Shaping an antibody to an arginine-rich zinc finger surface

How does an antibody grip a surface crowded with positive charge? This site on a YgiT-type zinc finger domain-containing protein from Limnochorda pilosa presents long, flexible arginines among strands and cysteine-bearing loops. All structures and outcomes here are computed from models of the interface, not measured.

Target: MRCRCGGEQTLIHRDVVRSTTTGEEVRVGHVPHLICTRCGRTVLTPEMDRRVADAVAFAAERGATVLA

Starting antibody Fv: VH: QVQLVESGGGLIQPGGSLRLSCAVSGFTISSYYMTWVRQAPGKGLEWVSVIWLDGSTNYADSVVGRFTISRDNSKNTLYLQMNSLRAEDTAVYYCASMGYDSETGSEENYWGQGTLVTVSS VL: DIQMTQSPSTLSASVGDRVTITCRASQSINDYLAWYQQKPGKAPKLLIYDADNLQSGVPSRFSGSGSGTEFTLTISSLQPDDFATYYCQQDGGSPPFTFGQGTKVDIK

In silico complex, binder last:
């Protein structure tokens, strides 16, 4: 896999932290990412981005940490 | 709290050398690619150099062969060695970091306040 | 090298105006374009990354659009704090990471 910088990407899993519109932090665990070994940029696929956004919205309504 | 502090600028004659430093706190410089960007007085921004996570480097054509970017990860410090300085190298030199924080989903972009290098007789 | 051309180079505007600045790349850069704001004596501040993503802490009156070779920064209702010089930069992964020449937004 190739990053926009031309570096190689590898698959990793790590937590994602997002802020709600009210400033609360929500942690979504064990989310697959592509990380560039050259520039360090990490990206989620569009599908994973959407899943994270949905999990954050759900957690924000309940004030809970969501493990993915 | 993230802070980037450049130092080492000053007045130098053409043909001289200077070494700029950028001391970083609040993040580990080896986790981001680090850049130098300069701005001549009254002019726009000009990218100068990058050092990537793997330690490889790139330079603008205007400085290649004369400038060397490097880092000391144990001191969390970025350097720019500038040799064979010319009048057109006169500028404020900024160090900057760029990265994407997957945990927060935001672009990490931090700049120092710059250090002035004046190359003049 | 990819050349970045901004227009206009200077504009005058009043508080409350809608301001639009354009940036053109000499070849496609997909959406790999950043917008920076700079005030005299200060370092640049990132406003927009990847053409249309608002940086954290930047007011929502700033927005970006475009892809390929044509990009736009919009300020929907200019505020006193927005009088500054604006730069686009291509950061599409391969150096040089060229900047546009800048657009100075002055008070009318």
């Amino acid at each position: 896999m190739r990053c926009r910088c031309g570096g190689e990407q590898t698959l990793i899993h790590r937590d994602v932290v997002r802020s709600t519109t009210t400033g609360e932090e929500v942690r979504v665990g064990h989310v697959p990412h592509l990380i560039c070994t050259r520039c360090g940029r990490t990206v989620l696929t569009p599908e994973m981005d959407r899943r994270v956004a949905d999990a954050v919205a759900f957690a924000a309504e309940r004030g809970a940490t969501v493990l993915a | 709290q993230v802070q980037l502090v450049e130092s080492g600028g000053g007045l130098i004659q053409p043909g001289g050398s200077l070494r700029l430093s950028c001391a970083v706190s609040g993040f580990t410089i080896s986790s981001y690619y680090m850049t130098w960007v300069r701005q001549a007085p009254g002019k726009g921004l000009e990218w100068v150099s990058v050092i990537w996570l793997d330690g490889s480097t790139n330079y603008a054509d205007s400085v290649v062969g004369r400038f060397t970017i490097s880092r000391d990860n144990s001191k969390n410090t970025l350097y720019l060695q500038m040799n064979s300085l010319r009048a057109e190298d006169t500028a404020v030199y900024y160090c900057a970091s760029m990265g994407y924080d997957s945990e927060t989903g935001s672009e990490e972009n931090y700049w120092g306040q710059g250090t002035l290098v004046t190359v003049s007789s | 090298d990819i050349q970045m051309t901004q227009s206009p180079s200077t504009l005058s505007a009043s508080v409350g105006d809608r301001v639009t600045i354009t940036c053109r790349a000499s070849q496609s850069i997909n959406d790999y374009l950043a917008w920076y704001q700079q005030k005299p004596g200060k370092a640049p501040k990132l406003l927009i990354y990847d053409a249309d993503n608002l940086q954290s802490g930047v007011p929502s009156r700033f927005s970006g659009s475009g892809s390929g070779t044509e990009f736009t920064l919009t300020i929907s209702s200019l505020q006193p704090d927005d009088f500054a010089t604006y730069y686009c930069q291509q950061d599409g992964g391969s150096p040089p990471f060229t900047f546009g020449q800048g657009t100075k937004v002055d008070i009318k």

Numbering is sequential along each chain, and antibody residues are marked heavy or light. At the start, heavy Tyr33, Trp52 and Leu53 cover target Arg38 to Gly40, while the third heavy loop reaches target Arg14, Val17, Arg41 and Thr42. Light Tyr32, Asp50 and Asp91 surround target Arg4. Each variant is built from and compared with the template, the best design so far.

Q: Is heavy Tyr33Leu + Leu53Gln harmful or helpful to the complex?

A: Harmful, by prediction. In the template, heavy Tyr33 rests on target Cys39, and heavy Leu53 covers target Arg38 to Gly40. The variant has no reliable placement, perhaps because a smaller side chain and a more polar one cover this turn poorly.

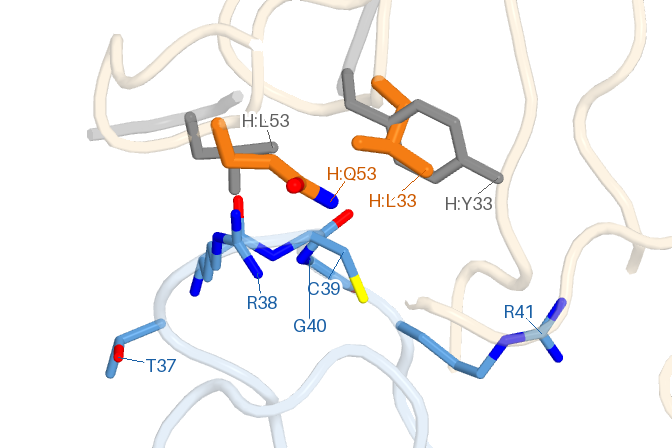
Heavy Tyr33Leu + Leu53Gln, overlaid on the template's pose near target Arg38 and Cys39, with old side chains gray, new ones orange and target residues blue. Only one of the repeated predictions is pictured each time, with dashes for its possible hydrogen bonds; some don't hold up in repeat predictions, and the text doesn't count them.

Q: Is heavy Asp54Gly + Asn58Tyr + Ser102Thr neutral for binding?

A: No, it is predicted to be detrimental. Heavy Asn58 and Ser102 originally hydrogen-bond to target Arg38 and Arg14, respectively, while heavy Asp54 only grazes the target. Larger side chains may disturb those bonds, but the new geometry is uncertain.

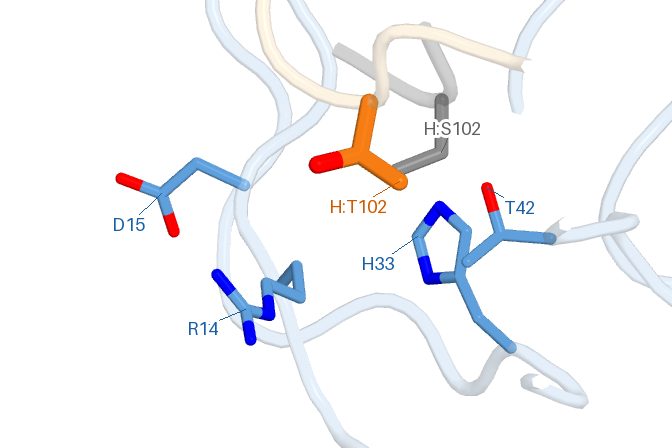
Heavy Ser102Thr with target Arg14, His33 and Thr42.

Q: Is heavy Glu107Thr + light Gln55Tyr worth synthesizing for tighter binding?

A: Probably not; predicted binding looks unchanged. Heavy position 107 gives up its salt bridge to target Arg41, and light position 55 makes no lasting contact either way. That bridge appears dispensable here.

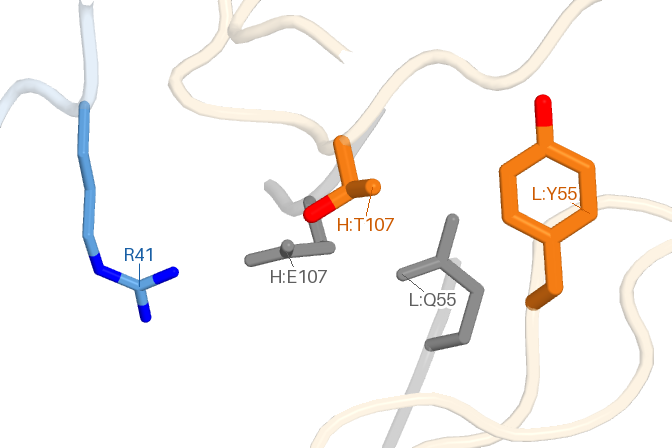
Heavy Glu107Thr + light Gln55Tyr with target Arg41.

Q: If we make heavy Asp54Gln + light Asp91Tyr, do we lose affinity?

A: Yes, predicted affinity falls. Light Asp91 holds target Arg4 through a salt bridge and a backbone hydrogen bond, while heavy Asp54 brushes target Arg38. Removing two acids near arginines may explain why the variant finds no clear position.

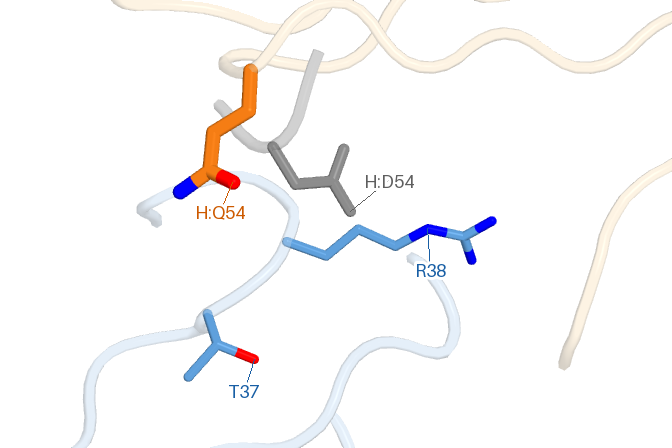
Heavy Asp54Gln with target Thr37 and Arg38.

Q: True or false: relative to the template, heavy Leu53Glu + light Asp50Gln would favor binding.

A: False; it is expected to disfavor binding. The mutations put a charge where leucine covers target Arg38 to Gly40 and neutralize a salt-bridge partner of target Arg4. No dependable arrangement emerges, and either could be responsible.

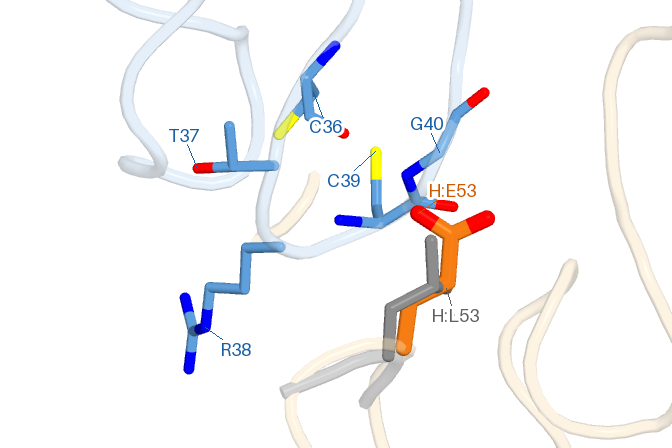
Heavy Leu53Glu, overlaid on the template's pose, with target Cys36 to Gly40.

Q: What is the net effect of heavy Gly99Lys + Glu103Ser?

A: A large predicted gain, and this becomes the template. Heavy Lys99 lies against target Gly40, where glycine has no lasting contact. Heavy Ser103 keeps the backbone pairing with target Val17 and adds hydrogen bonds to target Asp15 and Arg18. Heavy Tyr100 and Ser102 now pair with the backbone of target Thr42, and heavy Leu53 reaches target Thr37. The antibody becomes more positive, so loop fit seems to matter more than overall charge.

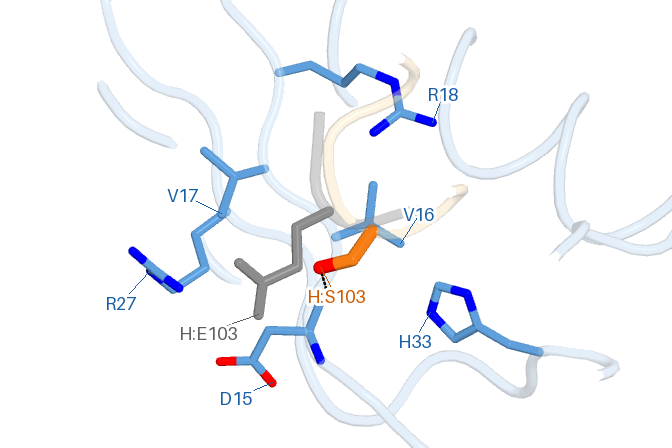
Heavy Glu103Ser with target Asp15, Val17 and Arg18.

Q: Does heavy Asn58Trp + light Asp50Tyr help or harm the complex?

A: It harms predicted binding greatly. Bulky rings replace a slight contact with target Arg38 and a salt bridge to target Arg4, and the variant cannot be placed with confidence. Crowding and lost charge pairing are both plausible causes.

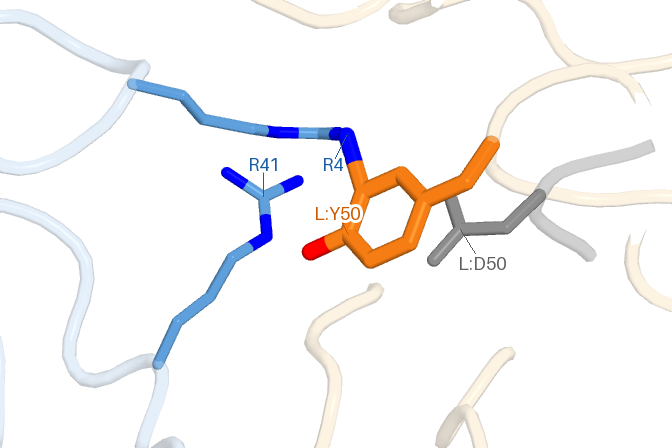
Light Asp50Tyr with target Arg4 and Arg41.

Q: Is heavy Trp52Met + Leu53Asn + Ser102Asn a neutral change?

A: No, it is modelled as very detrimental. Heavy Trp52 and Leu53 cover target Arg38 and Cys39, while heavy Ser102 sits in hydrogen bonds with target Arg18, His33, Thr42 and Val43. The variant's placement is unresolved; it may both thin the hydrophobic cover and overfill the serine's niche.

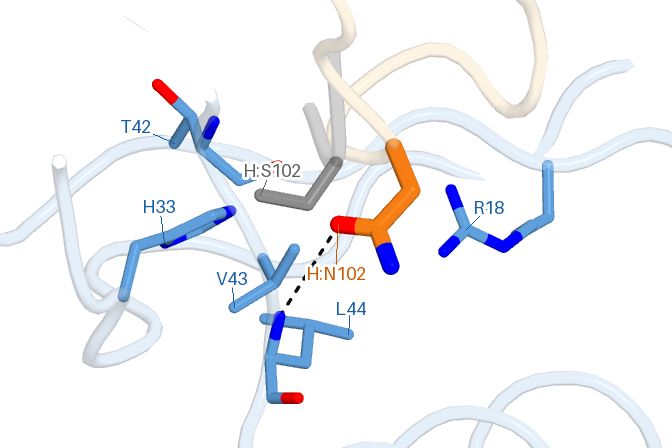
Heavy Ser102Asn with target His33, Thr42 and Val43.

Q: If tighter binding is the goal, is heavy Tyr100Phe + light Tyr32Leu worth making?

A: No, it is predicted to bind worse. Heavy Phe100 still meets target Arg41 and pairs with target Thr42, and light Leu32 still lies against target Arg4. These contacts do not explain the loss.

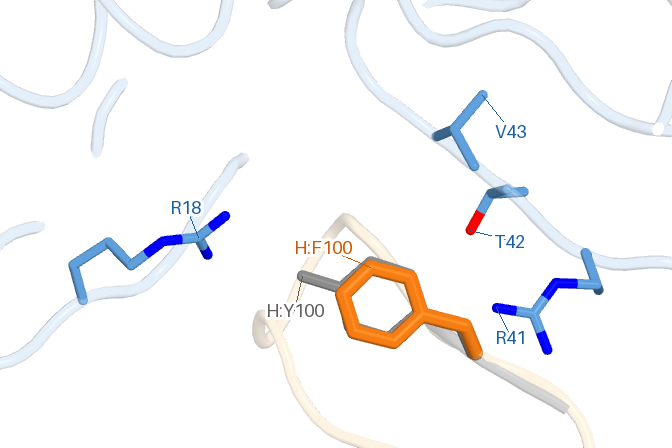
Heavy Tyr100Phe with target Arg41 and Thr42.

Q: Does heavy Asp54Glu + Gly105Ala cost us affinity?

A: No, predicted affinity rises, and both mutations enter the template. Two marginal contacts firm up: heavy Glu54 lies along target Arg38 and forms a salt bridge, while heavy Ala105 rests on target Arg18. Glutamate's longer reach and alanine's methyl group may each contribute.

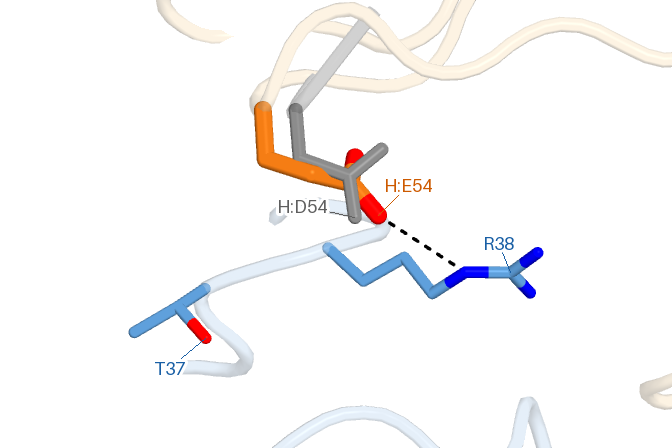
Heavy Asp54Glu with target Thr37 and Arg38.

Q: True or false: heavy Ser103Asp + heavy Ala105Leu + light Gly93Lys would favor binding.

A: False; computed binding weakens. Heavy Asp103 and Asp101 gain salt bridges to target Arg14, but heavy position 103 loses its bonds to target Asp15 and Val17, and heavy Ser102 sheds bonds to target His33 and Thr42. Heavy Leu105 only skims target Arg18, and light position 93 stays peripheral. The new charge pairs apparently cannot repay the disturbed network.

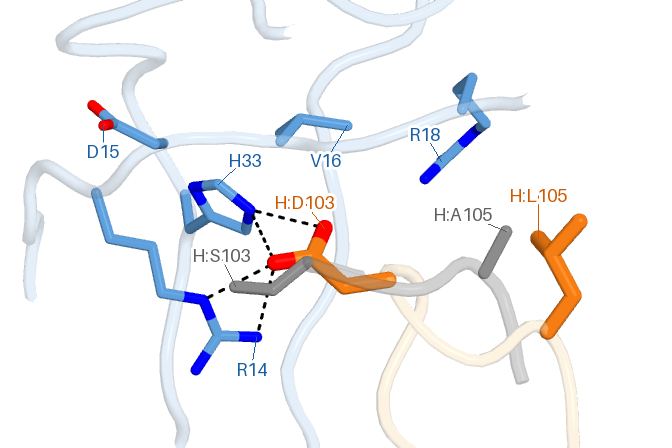
Heavy Ser103Asp + Ala105Leu with target Arg14, Arg18 and His33.

Q: What is the net effect when the template takes heavy Leu53Tyr + Tyr100Leu?

A: A large predicted loss. Heavy Leu53 fits target Thr37 to Gly40, and heavy Tyr100 lies on target Arg41. Exchanging their side chains leaves no convincing complex, suggesting that shape matters at one or both positions.

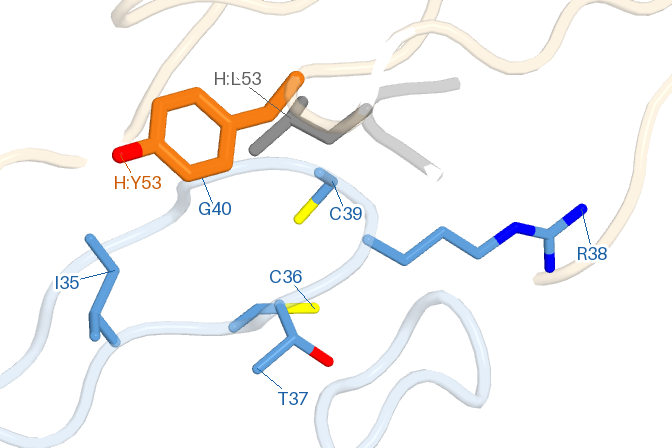
Heavy Leu53Tyr with target Ile35 to Gly40.

Q: Is heavy Met98Arg + heavy Thr104Val + light Gly93Lys harmful or helpful?

A: Helpful, by prediction, and all three join the template. The contacts do not show why. Heavy position 98, previously without a steady partner, now puts positive charge near target Arg4, while the other two positions remain at the fringe. Heavy Ser103 and light Asp91 even lose hydrogen bonds to target Asp15 and Arg4, respectively, and light Asp50 loses a bridge to target Arg41.

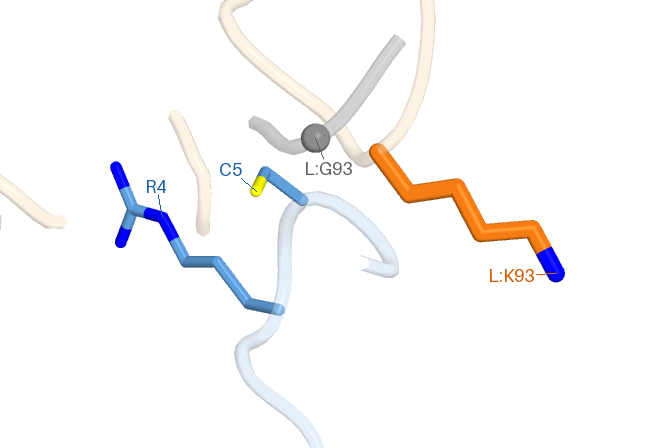
Light Gly93Lys with target Arg4 and Cys5.

Q: Is heavy Asn58Ala + Ser103Ala + Ala105Thr neutral as far as binding goes?

A: No, predicted binding drops sharply. Heavy positions 58 and 105 have little contact to lose, but heavy Ala103 no longer pairs with target Val17. Heavy Lys99 and Ser102 lose hydrogen bonds to target Gly40 and His33, while heavy Asp101 gains a bridge to target Arg14. Again, the loop seems to shift unfavorably.

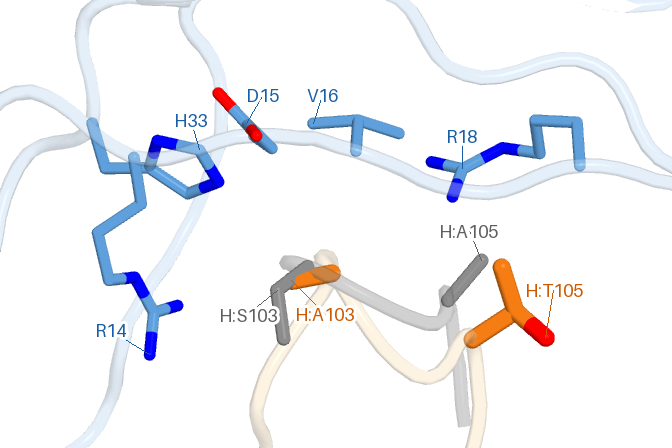
Heavy Ser103Ala + Ala105Thr with target Arg14, Arg18 and His33.

Q: Is heavy Leu53Tyr + Tyr100Phe worth synthesizing for a tighter complex?

A: No, it is expected to bind much worse. Both positions keep their backbone bonds, but heavy Tyr53 misses target Gly40, and heavy Phe100 contacts target Arg41 while heavy Lys99 ceases to. The ring may fit the turn less well than leucine, though neither mutation is tested alone.

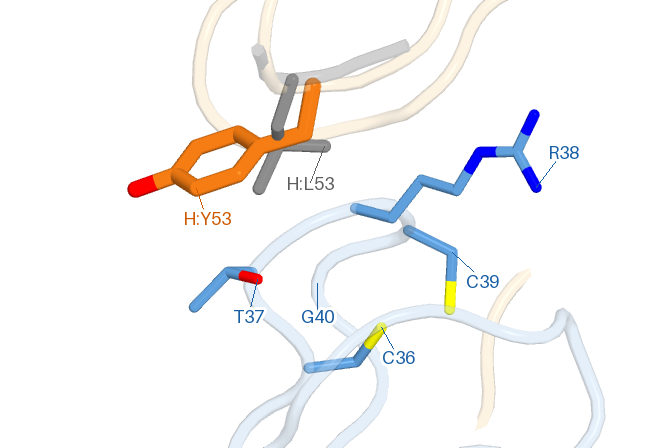
Heavy Leu53Tyr with target Cys36 to Gly40.

Q: If we make heavy Ser31Asp + light Tyr32Ile, do we lose affinity?

A: No, predicted affinity is roughly kept, and the template stays. Heavy position 31 still grazes target Gly40, and light Ile32 still lies against target Arg4. Light Asp91 loses its bridge to that arginine, possibly offset by a new hydrogen bond from heavy Ser56 to target Arg38.

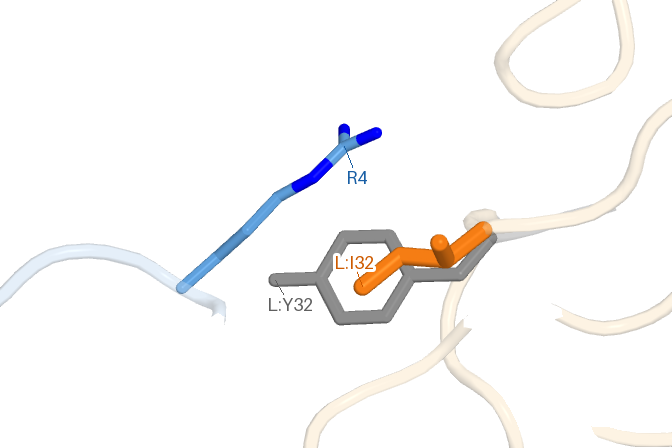
Light Tyr32Ile with target Arg4.

The best design carries heavy Asp54Glu + Met98Arg + Gly99Lys + Glu103Ser + Thr104Val + Gly105Ala, with light Gly93Lys. Its interface is confidently modelled, and its predicted binding is far better than at the start.

Final design: VH: QVQLVESGGGLIQPGGSLRLSCAVSGFTISSYYMTWVRQAPGKGLEWVSVIWLEGSTNYADSVVGRFTISRDNSKNTLYLQMNSLRAEDTAVYYCASRKYDSSVASEENYWGQGTLVTVSS VL: DIQMTQSPSTLSASVGDRVTITCRASQSINDYLAWYQQKPGKAPKLLIYDADNLQSGVPSRFSGSGSGTEFTLTISSLQPDDFATYYCQQDGKSPPFTFGQGTKVDIK

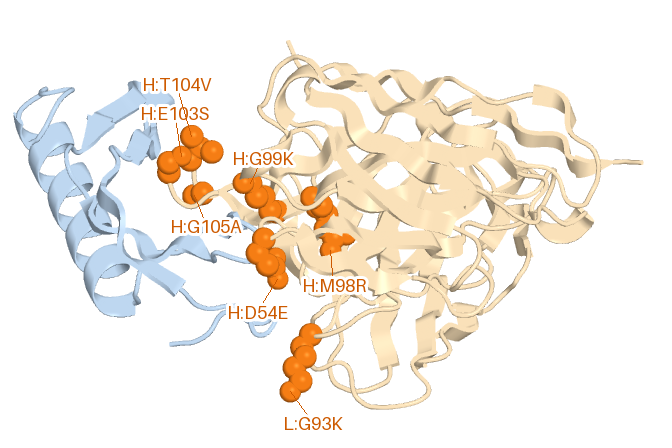
The whole final complex, with the target pale blue, the antibody pale orange and mutated side chains as orange spheres.

The predictions favor a third heavy loop that pairs with the target's backbone: heavy Tyr100 and Ser102 with target Thr42, and heavy Ser103 with target Val17. They favor small, polar serines at those two sites, lysine at heavy 99 against target Gly40 and Arg41, and compact alanine at heavy 105. Over target Thr37 to Gly40, they favor aromatic heavy Tyr33 and Trp52 and branched, hydrophobic heavy Leu53, with heavy Glu54 reaching target Arg38. Around target Arg4, they favor acids at light 50 and 91 and a packing side chain at light 32, which may not need to be aromatic.

Variants that replace heavy Leu53, Tyr100, Ser102 or Ser103, or either of those light-chain acids, all fare worse in prediction, although each carries other mutations too. The predictions also argue against chasing every arginine: a new salt bridge appears a poor trade when it costs the loop its hydrogen bonds.